Scientist: The target is RNA polymerase subunit sigma-24 from Dyadobacter: MRNLNQDNSDDQVLLNRMRLGDYSAFGSIYERYWARLFNAACKRTGDEDSAKDITQDIFLQLWQRRQELEIDNLPAYLLTAVRNNVFKYMEKQQRYIPISELVEQLLSSGEYTDGQLAITELTARFTKLLERLTPSQQEIFRLRYEEEMGTMDIARRLNIAQKTVQNQLTRSVAQIRQAIGVIAIMIAGCP

The starting minibinder has 92 residues: MDEEEKERTKKIIALLKYNLKAFKMIKRVYGDPFGEKNEKENVKEFQEETGIEDYEEAKKEFKESKEKVEKILDLIIEYLKKQLEEKEKLLQ

Predicted structure:
Amino acid sequence: MRNLNQDNSDDQVLLNRMRLGDYSAFGSIYERYWARLFNAACKRTGDEDSAKDITQDIFLQLWQRRQELEIDNLPAYLLTAVRNNVFKYMEKQQRYIPISELVEQLLSSGEYTDGQLAITELTARFTKLLERLTPSQQEIFRLRYEEEMGTMDIARRLNIAQKTVQNQLTRSVAQIRQAIGVIAIMIAGCP
Amino acid sequence: MDEEEKERTKKIIALLKYNLKAFKMIKRVYGDPFGEKNEKENVKEFQEETGIEDYEEAKKEFKESKEKVEKILDLIIEYLKKQLEEKEKLLQ
């Protein structure tokens, strides 16, 4: 893997050349960052086709607006663009949850509103994430977090080693936390 | 309350219970230190997702983002509990 400081220094050279219309410089930026952006978009959307489209749109926007953009940190700019374009993608797919409006509705009154629909959508996303776990992981996860069992009690119930329970929880919790982190980004991105 | 309205209220109560159960689990996962990546790995992953290059800045922003999510989860859980209580009173 290249040194990030070296890449950042080279990025400014490529950006200046790109601003002047050097398509070869744009191609170098594309090759350098495409996989990183695709992976970031794929993590957030869970859909490779959408991640591909989002990534392509970001590079198209970078080229089209090359003369007006002042980019000090290209990787930061590109990853912010992933976040914003995933946001737009979620909105188009009717999966965007206007969290700031949800919070305001939750604080204002008890009437049934769009807030309950947003909450149900978040629940559905969580349930879908649980379904992606293996059956063994799902059983241990439910015992831990639904029934609030300690890992020793889970191990005893399932007749397996406590370490096996801990390892399975480590794997499944990491996946769920990553997906909850996406929800957190959506929440923080809606002021 | 007629029978149609009573049945609709029961369906709303079931949905509220389902959502409340899910968000309590989400909060438990989010707050549970078990299986947690170390701080450095979490901040590094956050840096990749946000593009923040400075580690100490990313660490601060990560902590603040986590606290914001925890507060919002608490608000949602509190809201669901209040709605459930209100709807259950209608059936008494």

Where do they meet?

Colleague: Binder helix 1 lies against target I119, T123, F126, Y145 and I180, while helix 3 reaches target L106, I119 and I187. All structures and binding effects here are predictions, not experimental findings. Each candidate is compared with the parent sequence, the best design so far.

Scientist: What does Y18→K/N19→H do?

Colleague: It underperforms in silico. Binder Y18 hydrogen-bonds to target T127, and binder N19 to target T120 and T123. Neither replacement keeps those bonds, so either could be responsible.

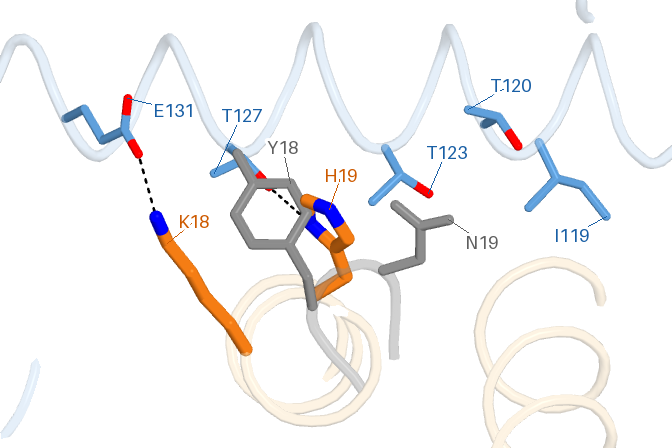
Y18→K/N19→H near target T120, T123 and T127, with old side chains gray, new ones orange and target residues blue. The close-ups each come from a single predicted structure, whose polar contacts are dashed; some don't hold up in repeat predictions, and the text doesn't count them.

Scientist: And V29→F/P33→F/I72→M?

Colleague: That is computed to be neutral. Both phenylalanines reach target V173, and methionine adds target S100. However, the pose shifts and binder I26 leaves target I180, perhaps offsetting the gains.

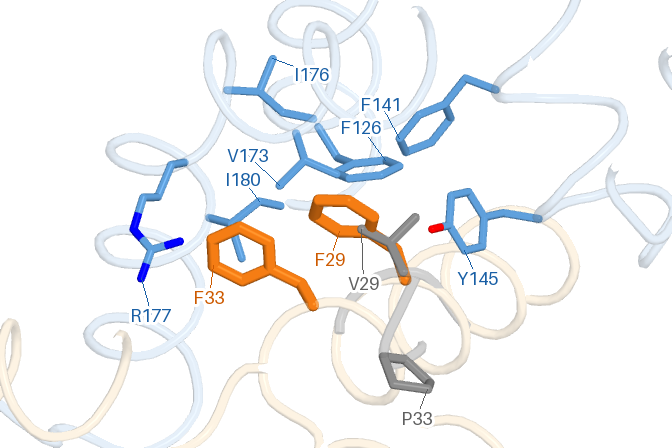
V29→F/P33→F among target F126, Y145, V173 and R177.

Scientist: How about Y18→F/D32→I?

Colleague: The pair is computed to be unfavorable. Phenylalanine lacks the hydroxyl that bonds to target T127. Isoleucine adds packing but gives up aspartate's salt bridge to target R144 and hydrogen bond to target Y145.

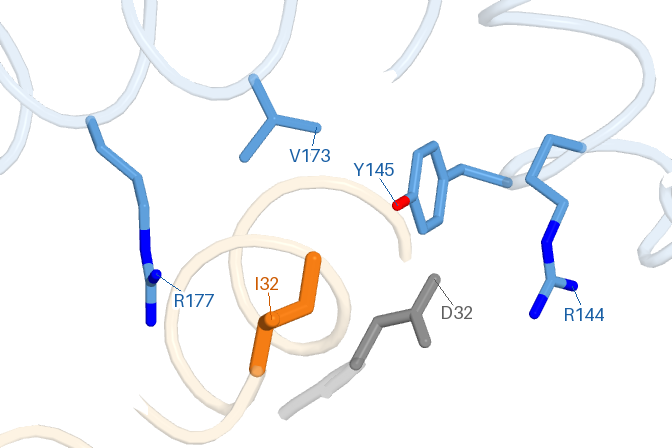
D32→I beside target R144, Y145, V173 and R177.

Scientist: What happens with S65→Y?

Colleague: It outperforms in silico and is carried forward. Serine has no stable contact, whereas the longer tyrosine reaches from helix 3 to target A188 and P191 and hydrogen-bonds to the target's G189 backbone.

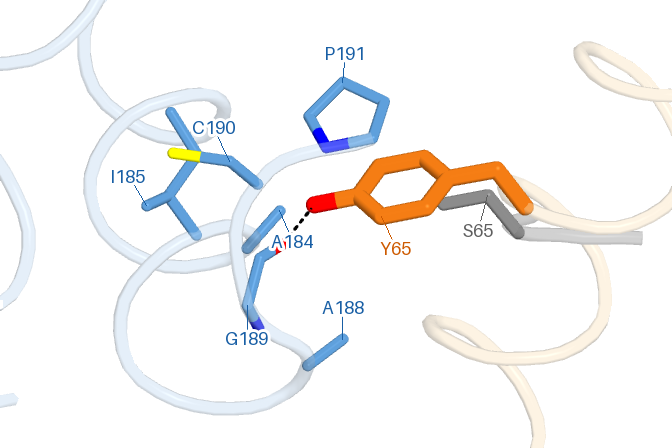
S65→Y beside target A188, G189 and P191.

Scientist: And Y18→V/R28→K/V69→W?

Colleague: This candidate underperforms in silico. Valine loses the bond to target T127. Lysine keeps the salt bridge to target E148, but not arginine's bonds to the target backbone at Y145 and E146. Tryptophan adds target I187, and the pose moves.

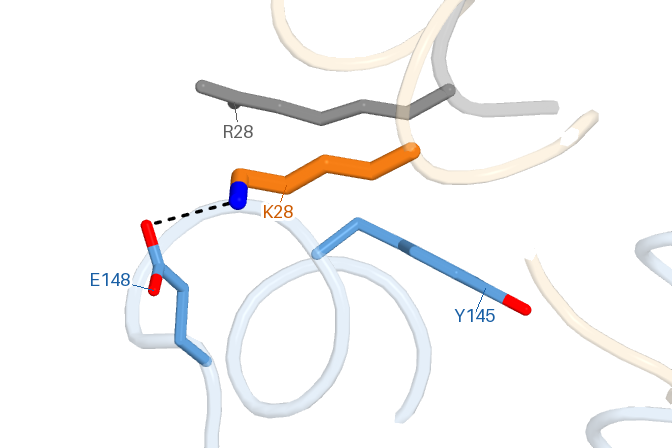
R28→K near target Y145 and E148, with the old binder overlaid on the new pose.

Scientist: What about Y65→R?

Colleague: It is computed to be unfavorable. Arginine only brushes target P191 and loses the bond to target G189, suggesting that length cannot substitute for an aromatic ring here.

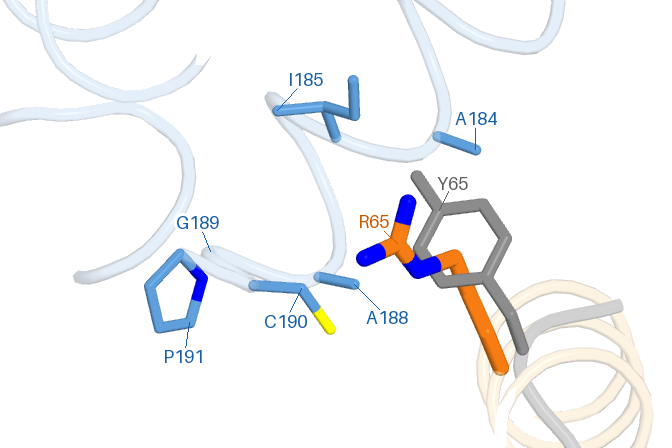
Y65→R beside target A188, G189 and P191.

Scientist: And E48→L?

Colleague: The computed result is essentially unchanged. This helix 2 glutamate only grazes target R36 and L79, and leucine finds no lasting partner. The parent sequence stays.

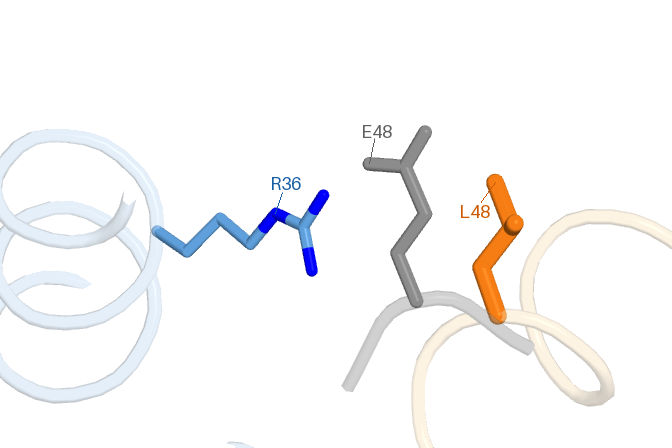
E48→L near target R36.

Scientist: How does Y18→H/K21→H/E48→Y fare?

Colleague: It underperforms badly in silico. The binder shifts, with both histidines bonding to target Q138 and tyrosine meeting target R36. Binder K21's salt bridge to target E146 disappears, as does binder N19's bond to target T120.

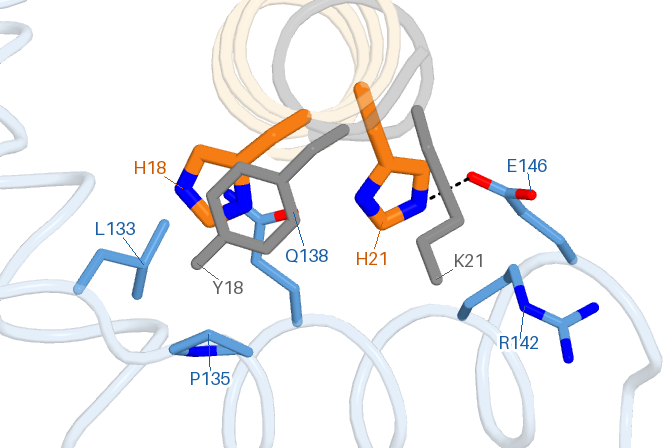
Y18→H/K21→H near target Q138 and E146, with the old binder overlaid on the new pose.

Scientist: And Y18→R/P33→I?

Colleague: Together they are computed to be favorable, and both join the parent sequence. Proline only skims target R177, while isoleucine rests against target V173, R177 and I180. Arginine loses the bond to target T127, so that bond is dispensable here. The new hydrophobic packing probably explains the gain, though no candidate isolates it.

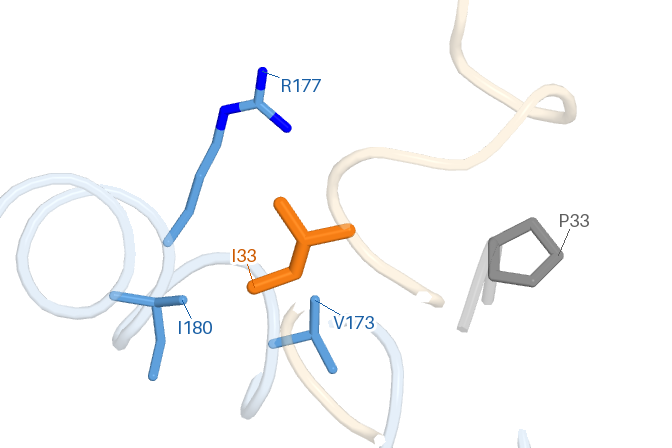
P33→I near target V173, R177 and I180, with the old binder overlaid on the new pose.

Scientist: What does L15→T/Y65→W do?

Colleague: It roughly ties in silico and is not kept. Binder position 15 stays peripheral. Tryptophan trades the bond to target G189 for broader packing, consistent with this patch accepting either aromatic residue.

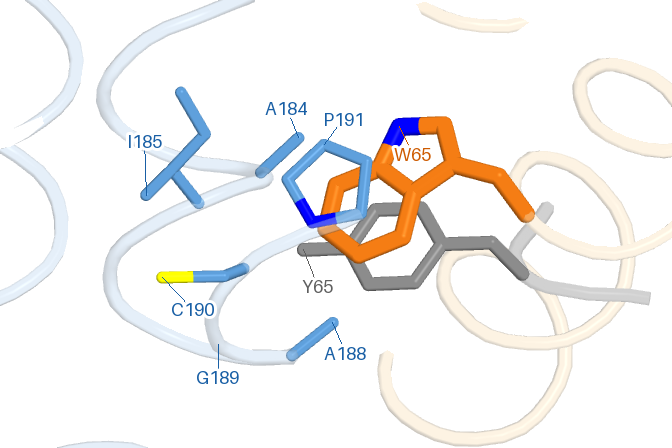
Y65→W beside target A184, I185, G189 and P191.

Scientist: And Y30→F/V69→E?

Colleague: That is computed to be strongly unfavorable. Binder residue 30 largely withdraws from target I180 and A184, and binder Y65 loses its hydrogen bond. Glutamate replaces valine against nonpolar target A184 and reaches target I187, where burying a charge is probably costly.

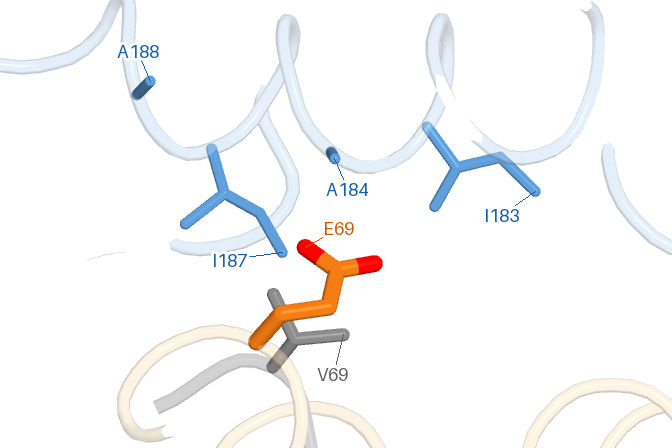
V69→E beside target A184 and I187.

Scientist: What about Y30→F/I72→K?

Colleague: It is computed to be neutral, so the parent sequence stands. Phenylalanine keeps tyrosine's packing this time, pointing to V69→E as the likelier problem before. Lysine loses target V103 but still lies along target I187 and A188.

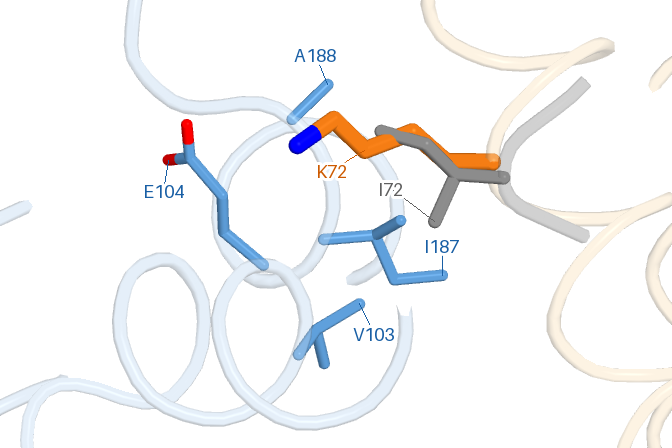
I72→K among target V103, I187 and A188.

Scientist: And N19→D/D32→I/T50→Y?

Colleague: In silico, it underperforms. Aspartate retains the bonds to target T120 and T123, and tyrosine meets target P191 as threonine does. Isoleucine again forfeits the polar links to target R144 and Y145, a plausible cause, although the added charge could also matter.

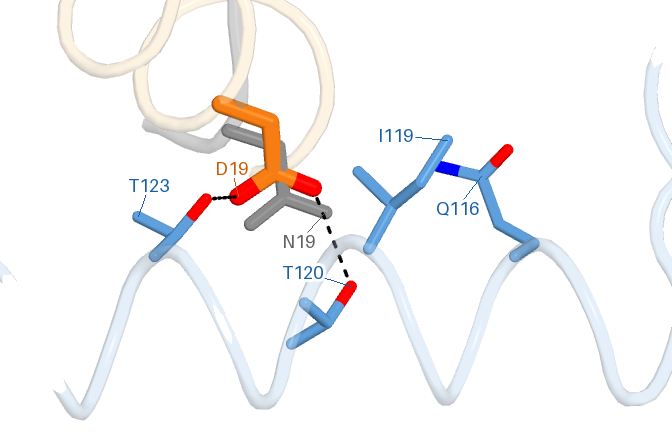
N19→D beside target I119, T120 and T123.

Scientist: How about N19→T/K44→L/K68→Q?

Colleague: These edits are computed to be unfavorable. Threonine loses asparagine's bonds to target T120 and T123, and glutamine loses lysine's bond to the target's A188 backbone. Binder position 44 has no stable contact either way.

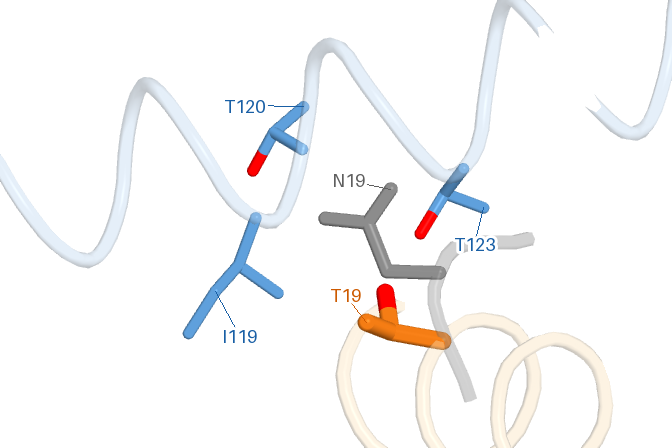
N19→T beside target I119, T120 and T123.

Scientist: And E41→Y/E48→L/I72→G?

Colleague: This candidate outperforms in silico and becomes the parent sequence. Tyrosine gives an unengaged helix 2 position contact with target R177, while leucine remains marginal. Glycine sheds isoleucine's packing, yet binder I76 gains target I99 and I187, perhaps because helix 3 can settle differently. No single edit can take the credit.

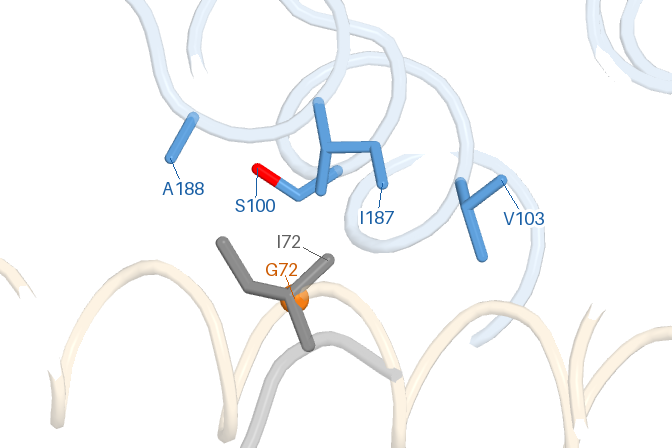
I72→G among target S100, V103, I187 and A188.

Scientist: What happens with F23→T/I33→F/I76→W?

Colleague: It underperforms by a wide margin in silico. Threonine loses target I119 and L122, phenylalanine leaves target R177 and I180, and tryptophan retains only target I119. The pose shifts, suggesting that these hydrophobic patches are sensitive to size and shape.

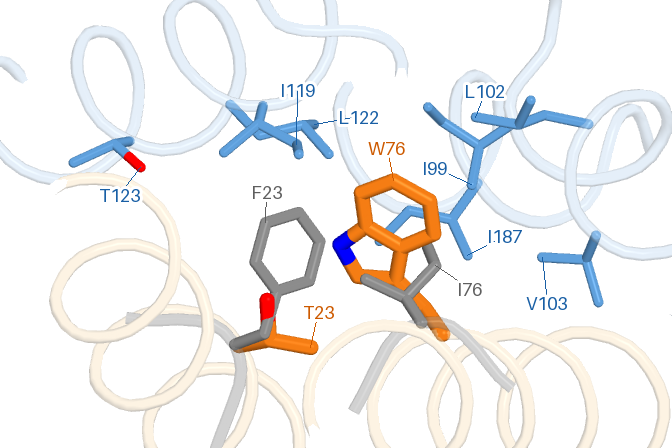
F23→T/I76→W among target I99, V103, I119, L122 and I187.

Scientist: Which design comes out best?

Colleague: The one carrying Y18→R/P33→I/E41→Y/E48→L/S65→Y/I72→G, which far outperforms the start in silico and has a confidently predicted interface: MDEEEKERTKKIIALLKRNLKAFKMIKRVYGDIFGEKNEKYNVKEFQLETGIEDYEEAKKEFKEYKEKVEKGLDLIIEYLKKQLEEKEKLLQ

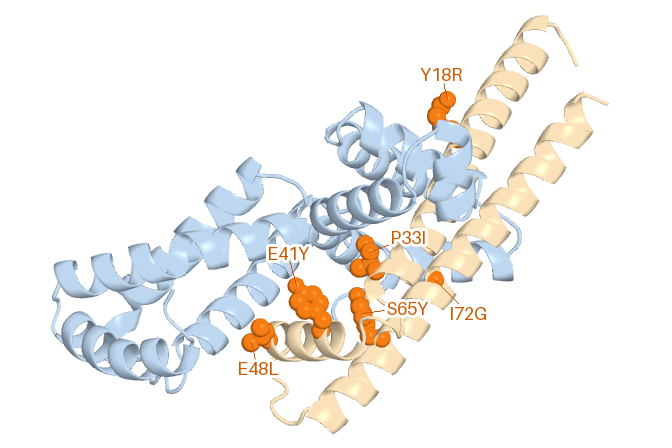
The whole final complex, with the target pale blue, the binder pale orange and changed side chains as orange spheres.

Scientist: So what does this target want from a binder?

Colleague: The predictions favor a hydrophobic face built from binder F23, M25, I26, V29, Y30 and I33 on helix 1, with V69, I76 and Y79 on helix 3. They also favor an aromatic residue at binder position 65 against the target's C-terminal end, the only gain traced to a single edit.

Around that face, they favor keeping the binder's polar contacts: N19 for the target's threonines, K21 and R28 for its glutamates, D32 for its R144 and Y145, and K68 for its backbone. Binder positions 48 and 72 appear tolerant. Judging from combined edits, the changes to avoid on the binder are charge at 69, much greater bulk at 69 or 76, a small polar residue at 23, and replacing N19 or D32.